The target is a tautomerase cis-CaaD-like domain-containing protein from leotiomyceta: MPLWLIFHPEGTFETPQDKQALTADITSLYTGGGLPPFYVVVQFITQPLSHIFVGGKNPSPDKPFIRFAVDHLAVHFGDDGARKLRVINRLDDLIKPHVADKGYDWEFHIDETPRELWKINGFIPPPHGSEAEKTWAKENKASEWAGKP

The starting design is a 79-residue minibinder: MEKRKREEIIQVLKDFADTLPEADKRQAQAFIFGAQEFYGDSLTDDPMLFQIEQLIELLGEHKEKLDKVYERAKEIIAR

Structure prediction before any mutation:
Amino acid sequence: MPLWLIFHPEGTFETPQDKQALTADITSLYTGGGLPPFYVVVQFITQPLSHIFVGGKNPSPDKPFIRFAVDHLAVHFGDDGARKLRVINRLDDLIKPHVADKGYDWEFHIDETPRELWKINGFIPPPHGSEAEKTWAKENKASEWAGKP
Amino acid sequence: MEKRKREEIIQVLKDFADTLPEADKRQAQAFIFGAQEFYGDSLTDDPMLFQIEQLIELLGEHKEKLDKVYERAKEIIAR
């Protein structure tokens, strides 16, 4: 499960095409890593500008602020600072065409949730890189598998 | 899969990505980065070929080129 919660004001990401363009880039990143496509959840959460505060103030309508809350359950980076830096630099490059190039301010962070605290449709997800995970990716759905805890 | 073979397949994917229009290239480049950084602890041949199959689903209009990438990856793995 990569979960992307994208908090954005009205007037940004308004069209299905804008949403789909960012979602396609996000999905490609994780499927490249071998994750089933259905693991990738992207939710656009539209807010009135008056509900968004940065430094105690509403952002100007001319400079909308986009906030990405990303949570990784399926893949963790461990204690590898160089890998973390490469990942955040890549996410920056992935996001930038959809925000900075449109004149928006943006900020993201990546949380990591223990894999053991995760279920999909009542199933425990298999280990990353396992044969069961490849089956889930090929079928694009959760299913029963052997070797569960 | 040996690190050298994996890197060679990644280079094949990068060469493919360089042939694409900008939006498709971005998707392929994101995919390649995922293959480099989010690949599981398993270094078997199956994950890479499977990942290329998923790329074919994402970039279906480039299927002819991607089928060649898939066959090239199989050749590299088999050596």
């Amino acid at each position: 499960m990569p979960l992307w919660l994208i908090f954005h004001p009205e007037g940004t990401f308004e069209t299905p095409q804008d949403k789909q363009a960012l979602t396609a880039d996000i999905t490609s990143l994780y499927t490249g890593g071998g994750l089933p496509p259905f693991y990738v959840v992207v939710q656009f959460i539209t807010q009135p500008l008056s509900h968004i505060f940065v430094g105690g103030k509403n952002p100007s309508p001319d400079k909308p602020f986009i906030r990405f809350a990303v949570d990784h359950l399926a893949v963790h980076f461990g204690d590898d600072g160089a890998r973390k830096l490469r990942v955040i630099n890549r996410l920056d490059d992935l996001i930038k065409p959809h925000v900075a190039d449109k004149g928006y301010d943006w900020e993201f962070h990546i949380d990591e949730t223990p894999r053991e605290l995760w279920k999909i449709n009542g199933f425990i997800p298999p280990p990353h890189g396992s044969e069961a995970e490849k089956t889930w990716a090929k079928e694009n759905k959760a299913s029963e598998w052997a070797g569960k805890p | 899969m040996e690190k050298r073979k994996r890197e060679e397949i990644i280079q094949v994917l990068k060469d493919f990505a360089d042939t694409l229009p900008e939006a498709d290239k971005r998707q392929a480049q994101a995919f390649i980065f995922g293959a480099q950084e989010f690949y599981g602890d398993s270094l078997t041949d199956d994950p890479m070929l499977f990942q290329i199959e998923q790329l074919i689903e994402l970039l279906g209009e480039h299927k002819e080129k991607l089928d060649k990438v898939y066959e090239r990856a199989k050749e590299i793995i088999a050596r």

The site includes a target helix that runs through A24, D25, S28 and L29 to G32 and G33, a second helix bearing R83, R86, V87 and R90, and the loop residues V75, F77 and H128. Helix 2 of the binder lies across this surface, with further contacts from helix 3. All structures and effects described here come from computational prediction, not from measurement. Every substitution is in the binder, and each design is built on and compared with the baseline, the best sequence so far.

A35L/L58F comes out ahead of the starting design in the prediction and becomes the baseline. Binder position 35 keeps its main-chain hydrogen bond with target G32, and F58 rests against target S28 as the leucine did. These similar contacts do not explain the gain, and neither substitution can be credited alone.

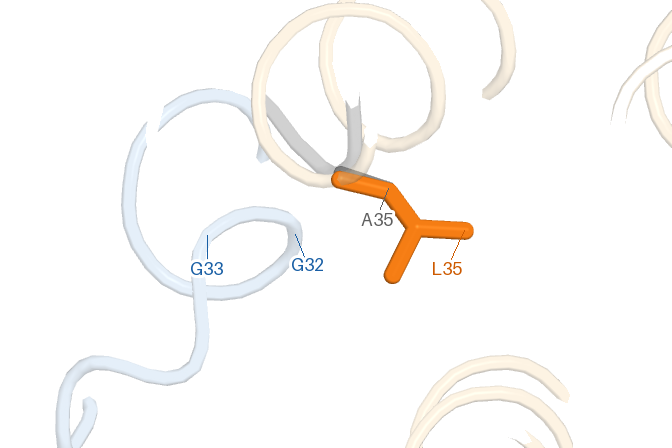
A35L is shown beside target G32 and G33, with the old side chain in gray, the new one in orange and target residues in blue. Here and below, any dashes link polar atoms that lie close in one sampled model; some don't hold up in repeat predictions, and the text doesn't count them.

L35F/E37F is much less likely to bind, by the model. In the baseline, binder E37 forms a salt bridge with target R86, and L35 bonds to the backbone of target G32. The variant cannot be placed reliably, so lost charge pairing and crowding by the rings are only possible explanations.

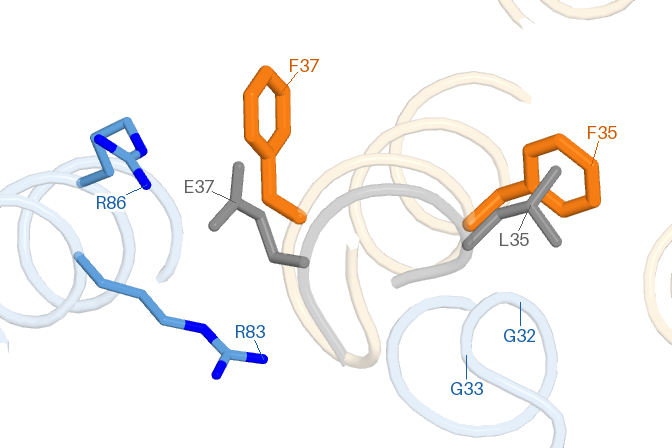
L35F and E37F are shown with target G32, G33, R83 and R86.

Q27L/E37W is predicted to bind more weakly. Binder L27 sits closer to target A24 and D25 than the glutamine did. W37 still lies against target R86 but cannot form the salt bridge, and the neighboring binder F38 loses contact with target V75 and H128. These losses may outweigh the closer fit at position 27.

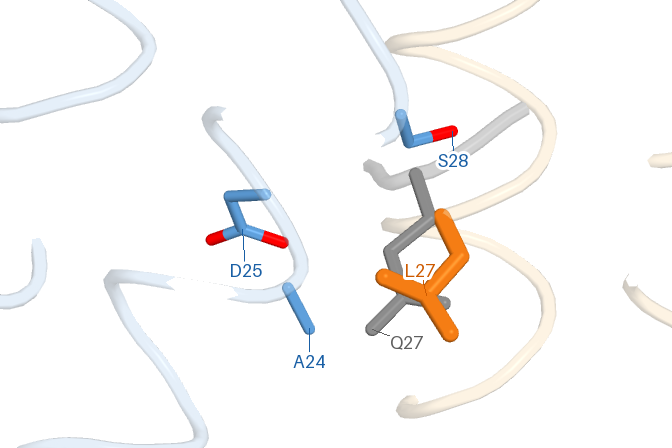
Q27L is shown with target A24, D25 and S28.

R26Q/Q51L falls far behind in the prediction. Binder R26 gives up its salt bridge with target D25, and the leucine side chain at 51 cannot reproduce the glutamine's hydrogen bonds to the backbone of target T31 and G32. Both new residues only graze the target, and either loss could contribute.

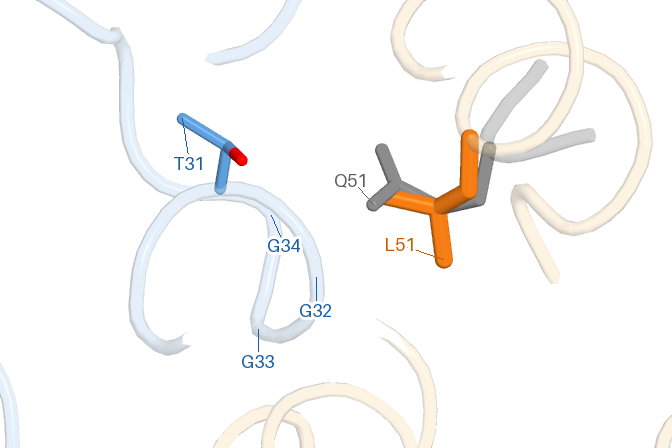
Q51L is shown beside target T31 through G34.

With F33Y/G34L, the design is expected to be a much weaker binder. Binder F33 normally lies among target L29, R86, V87 and R90, while binder G34 just brushes target L29, G32 and G33. An added hydroxyl or a bulky replacement for glycine might not fit here, but the model finds no dependable arrangement to support either idea.

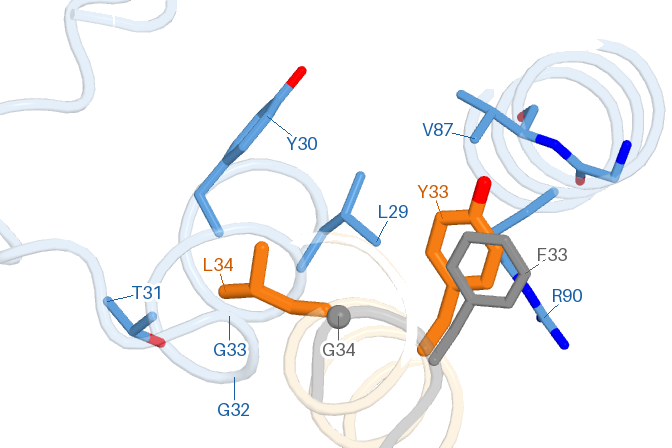
F33Y and G34L are laid onto the earlier design's pose, near target L29 through G33, R86, V87 and R90.

F31L/F58M is predicted to be very harmful. The binder's F31 ring had covered target T31 and G32, whereas leucine hardly reaches G32, and M58 makes no lasting contact. The binder shifts, breaking the salt bridge between its R26 and target D25. One or both rings may help hold it in register.

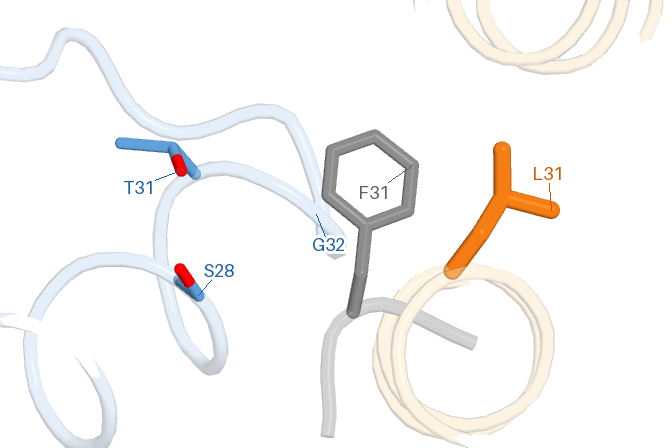
F31L is shown with target S28, T31 and G32.

Q27R/F31W is predicted to bind more tightly, and both substitutions enter the baseline. Where binder Q27 made only glancing contact, arginine lies along target A24 and D25, pairs with the charge of D25 and makes a backbone hydrogen bond with S28. Binder W31 spans target S28 and G32. Fuller coverage of this helix plausibly helps, although the two contributions are not separated here.

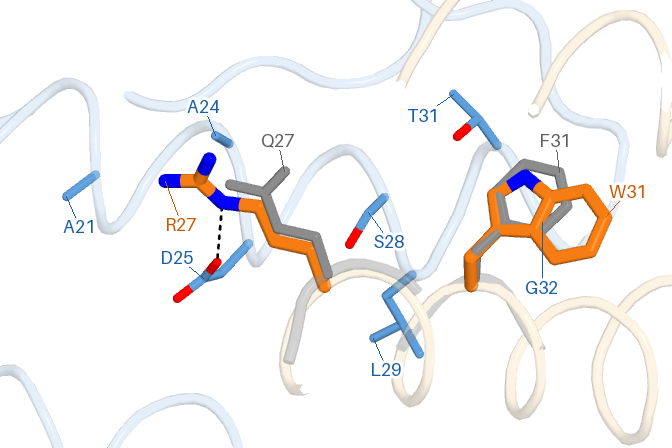
Q27R and F31W are shown along target A24, D25, S28, T31 and G32.

A30N/Y39T comes out behind in the prediction. Binder N30 keeps the alanine's contact with target L29 and reaches L94, placing a polar amide beside nonpolar side chains. Binder T39 loses the tyrosine's close fit over target G33 and G34 and its backbone hydrogen bond with H128. Either change could account for the decline.

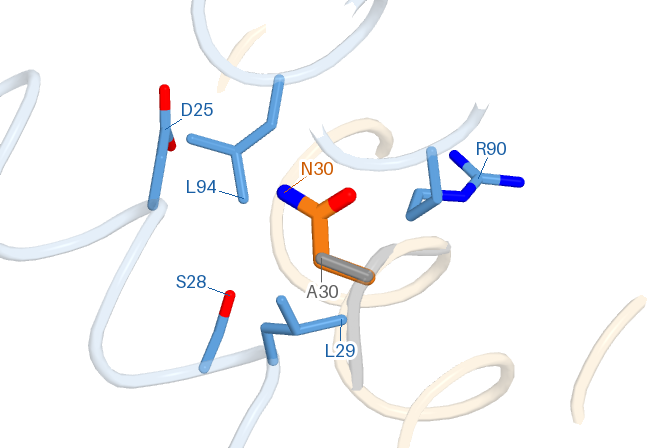
A30N is shown with target D25, S28, L29, R90 and L94.

R27M/F58L is predicted to be harmless, with no gain to carry forward. Binder M27 preserves the contacts with target A24, D25 and S28 apart from the salt bridge, while L58 only skims S28. Unless the two effects cancel, neither the charge at 27 nor the ring at 58 appears essential.

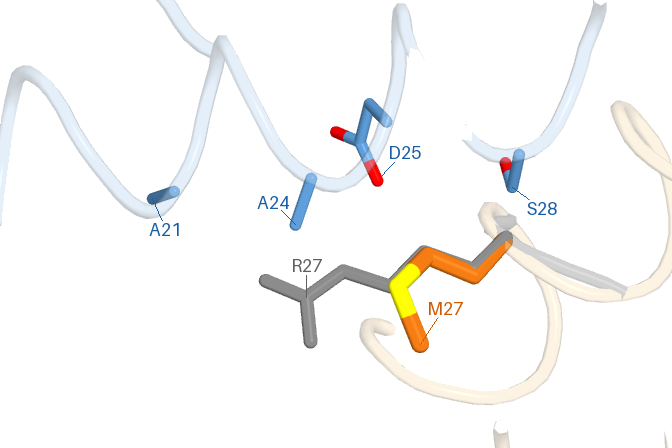
R27M is shown with target A21, A24, D25 and S28.

A30L/F33I comes out level in the prediction, so the baseline stands. Binder L30 trades target L29 for D25 and L94. The smaller I33 keeps target L29 and R90 but no longer reaches R86 or V87. New contacts may offset lost ones, or both positions may simply tolerate these nonpolar replacements.

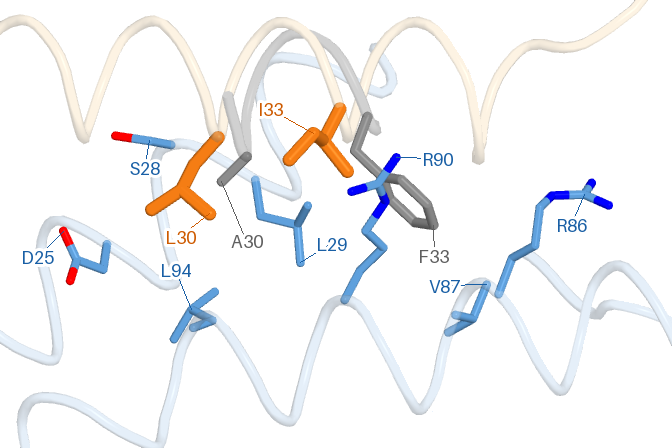
A30L and F33I are shown with target D25, L29, R86, V87, R90 and L94.

R26H/R27H makes the design less likely to bind, by the model. Binder H26 hydrogen-bonds to target D25 and H27 still touches A24, but the arginines' salt bridges with D25 disappear. Histidine is shorter and mostly neutral, so the result suggests that this acidic residue favors a positive partner nearby.

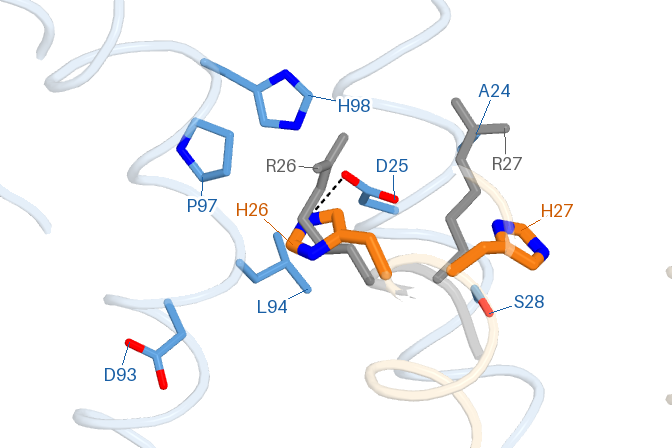
R26H and R27H are shown with target A24, D25, S28, L94 and P97.

W31L alone is expected to give a far weaker binder. The tryptophan had lain over target S28 and G32, and the leucine variant has no reliable placement. Glycine leaves the helix backbone exposed, and a broad, flat ring probably covers it better than a branched side chain. This agrees with the earlier result for F31L/F58M.

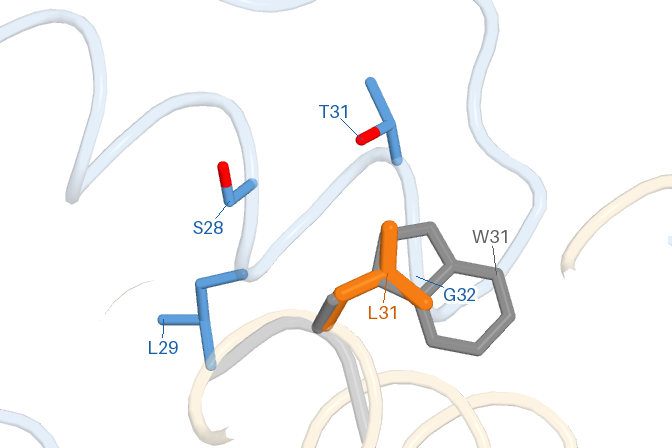
W31L is shown with target S28, L29, T31 and G32.

F38I is predicted to be harmful. Binder F38 occupies a pocket formed by target L29, Y30, V75, F77 and V87. Isoleucine retains Y30 and V75 and touches G33, but loses the other pocket walls. Because the backbone hydrogen bond with target H128 survives, incomplete filling is the likely cause.

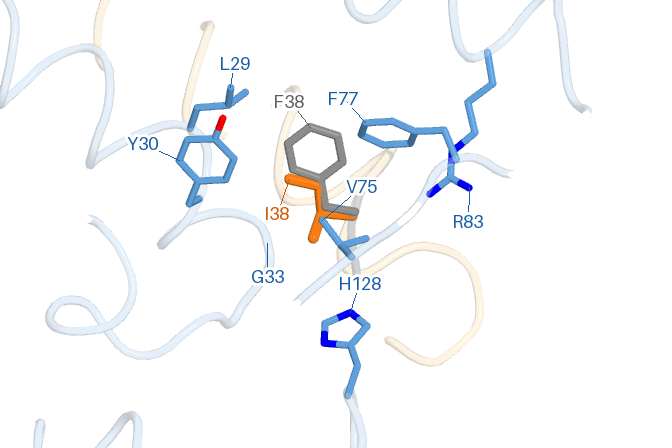
F38I is shown among target L29, Y30, G33, V75, F77 and H128.

E37L/F38M also trails the baseline in the prediction. Binder L37 makes nonpolar contact with target F77, R83 and V87 but forfeits the glutamate's salt bridges with R83 and R86. Binder M38, like isoleucine, misses target L29, F77 and V87. The leucine's new contacts apparently do not make up for the combined losses.

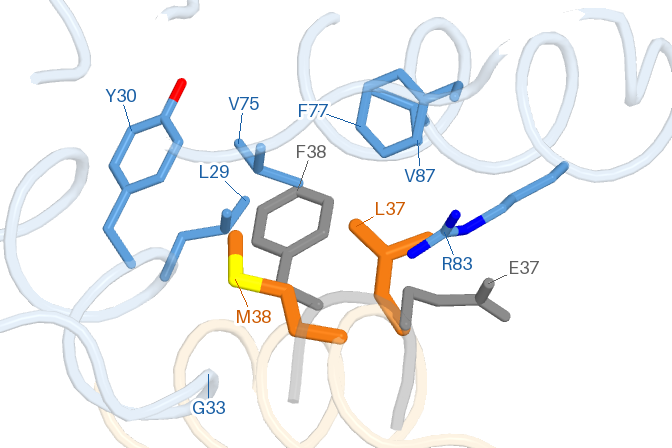
E37L and F38M are shown with target L29, Y30, V75, F77, R83 and V87.

F58E is predicted to be helpful and joins the baseline. The phenylalanine merely leaned on target S28, whereas glutamate hydrogen-bonds to both S28 and T31. A carboxylate is a good acceptor for their hydroxyl groups, which probably explains the gain. Binder R27 also adjusts, losing its salt bridge with target D25 and exchanging its backbone hydrogen bond with S28 for a side-chain one.

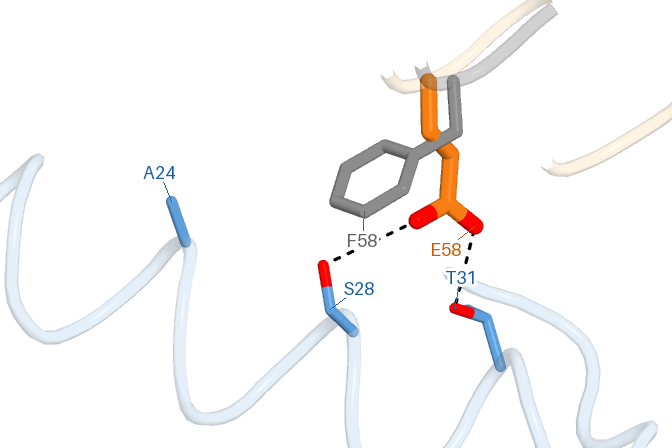
F58E is shown with target A24, S28 and T31.

R26L/F38E is predicted to bind far more weakly. Binder L26 still touches target D25 and P97 but has no charge to pair with D25. Binder E38 hydrogen-bonds to target H128 and abandons the nonpolar pocket. A vacant pocket and a missing salt bridge may both contribute.

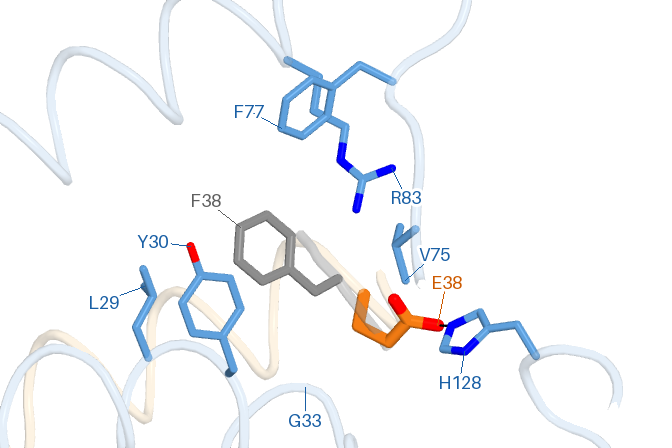
F38E is shown with target L29, Y30, G33, V75, F77 and H128.

R26E/Y39F comes out far behind in the prediction. Binder E26 puts a negative charge beside target D25, turning an attraction into a likely repulsion. Binder F39 still covers target G33 and G34 but lacks the tyrosine's backbone hydrogen bond with H128. The charge reversal is a plausible cause, though it is not tested alone.

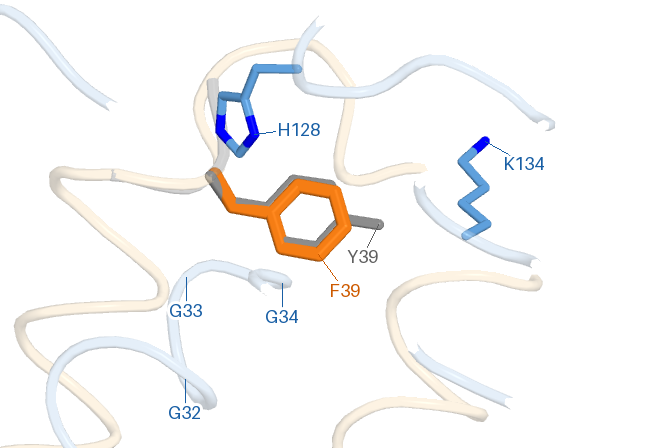
Y39F is shown with target G32, G33, G34, H128 and K134.

W31F leaves predicted binding about the same, and the baseline keeps tryptophan. Phenylalanine covers target S28 and G32 as the larger ring does, and also touches T31. Set against the leucine result, this suggests that binder position 31 needs an aromatic ring and that either size serves.

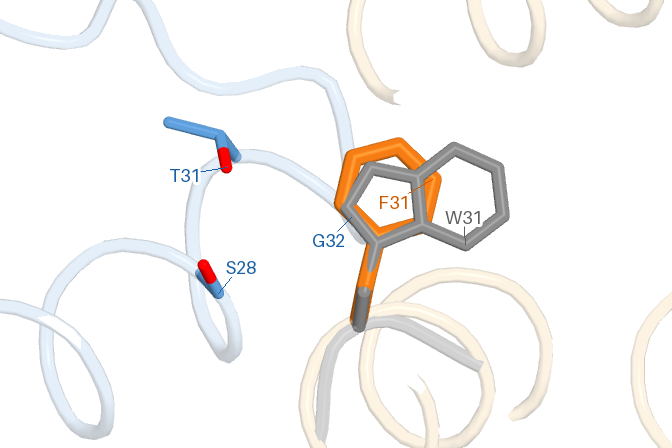
W31F is shown with target S28, T31 and G32.

The best design overall carries Q27R/F31W/A35L/L58E, has a confidently modelled interface and is expected to be a much stronger binder than the start: MEKRKREEIIQVLKDFADTLPEADKRRAQAWIFGLQEFYGDSLTDDPMLFQIEQLIEELGEHKEKLDKVYERAKEIIAR

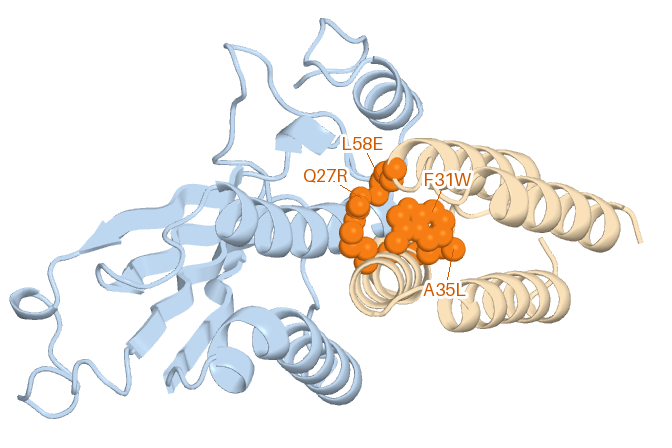
The whole final complex is shown with the target in pale blue, the binder in pale orange and the side chains that differ from the start as orange spheres.

The predictions favor a binder with aromatic anchors on helix 2 and polar partners around them. The clearest evidence comes from single substitutions: phenylalanine at binder position 38 to fill the pocket of target L29, Y30, V75, F77 and V87, tryptophan or phenylalanine at 31 over target S28 and G32, and glutamate at 58 to accept hydrogen bonds from target S28 and T31.

Paired substitutions suggest, less directly, keeping binder R26 opposite target D25, binder E37 beside target R83 and R86, binder Y39 over target G33 and G34, and binder Q51 against the backbone of target T31 and G32. There is more freedom at binder position 27, where arginine and methionine both appear acceptable, and at 30 and 33, which tolerate leucine and isoleucine together. The predictions disfavor nonaromatic replacements at 31 or 38, designs that remove the charge at 26 or 37, and the tested pairs that put leucine at 34 or phenylalanine at 35, close to the target's run of glycines.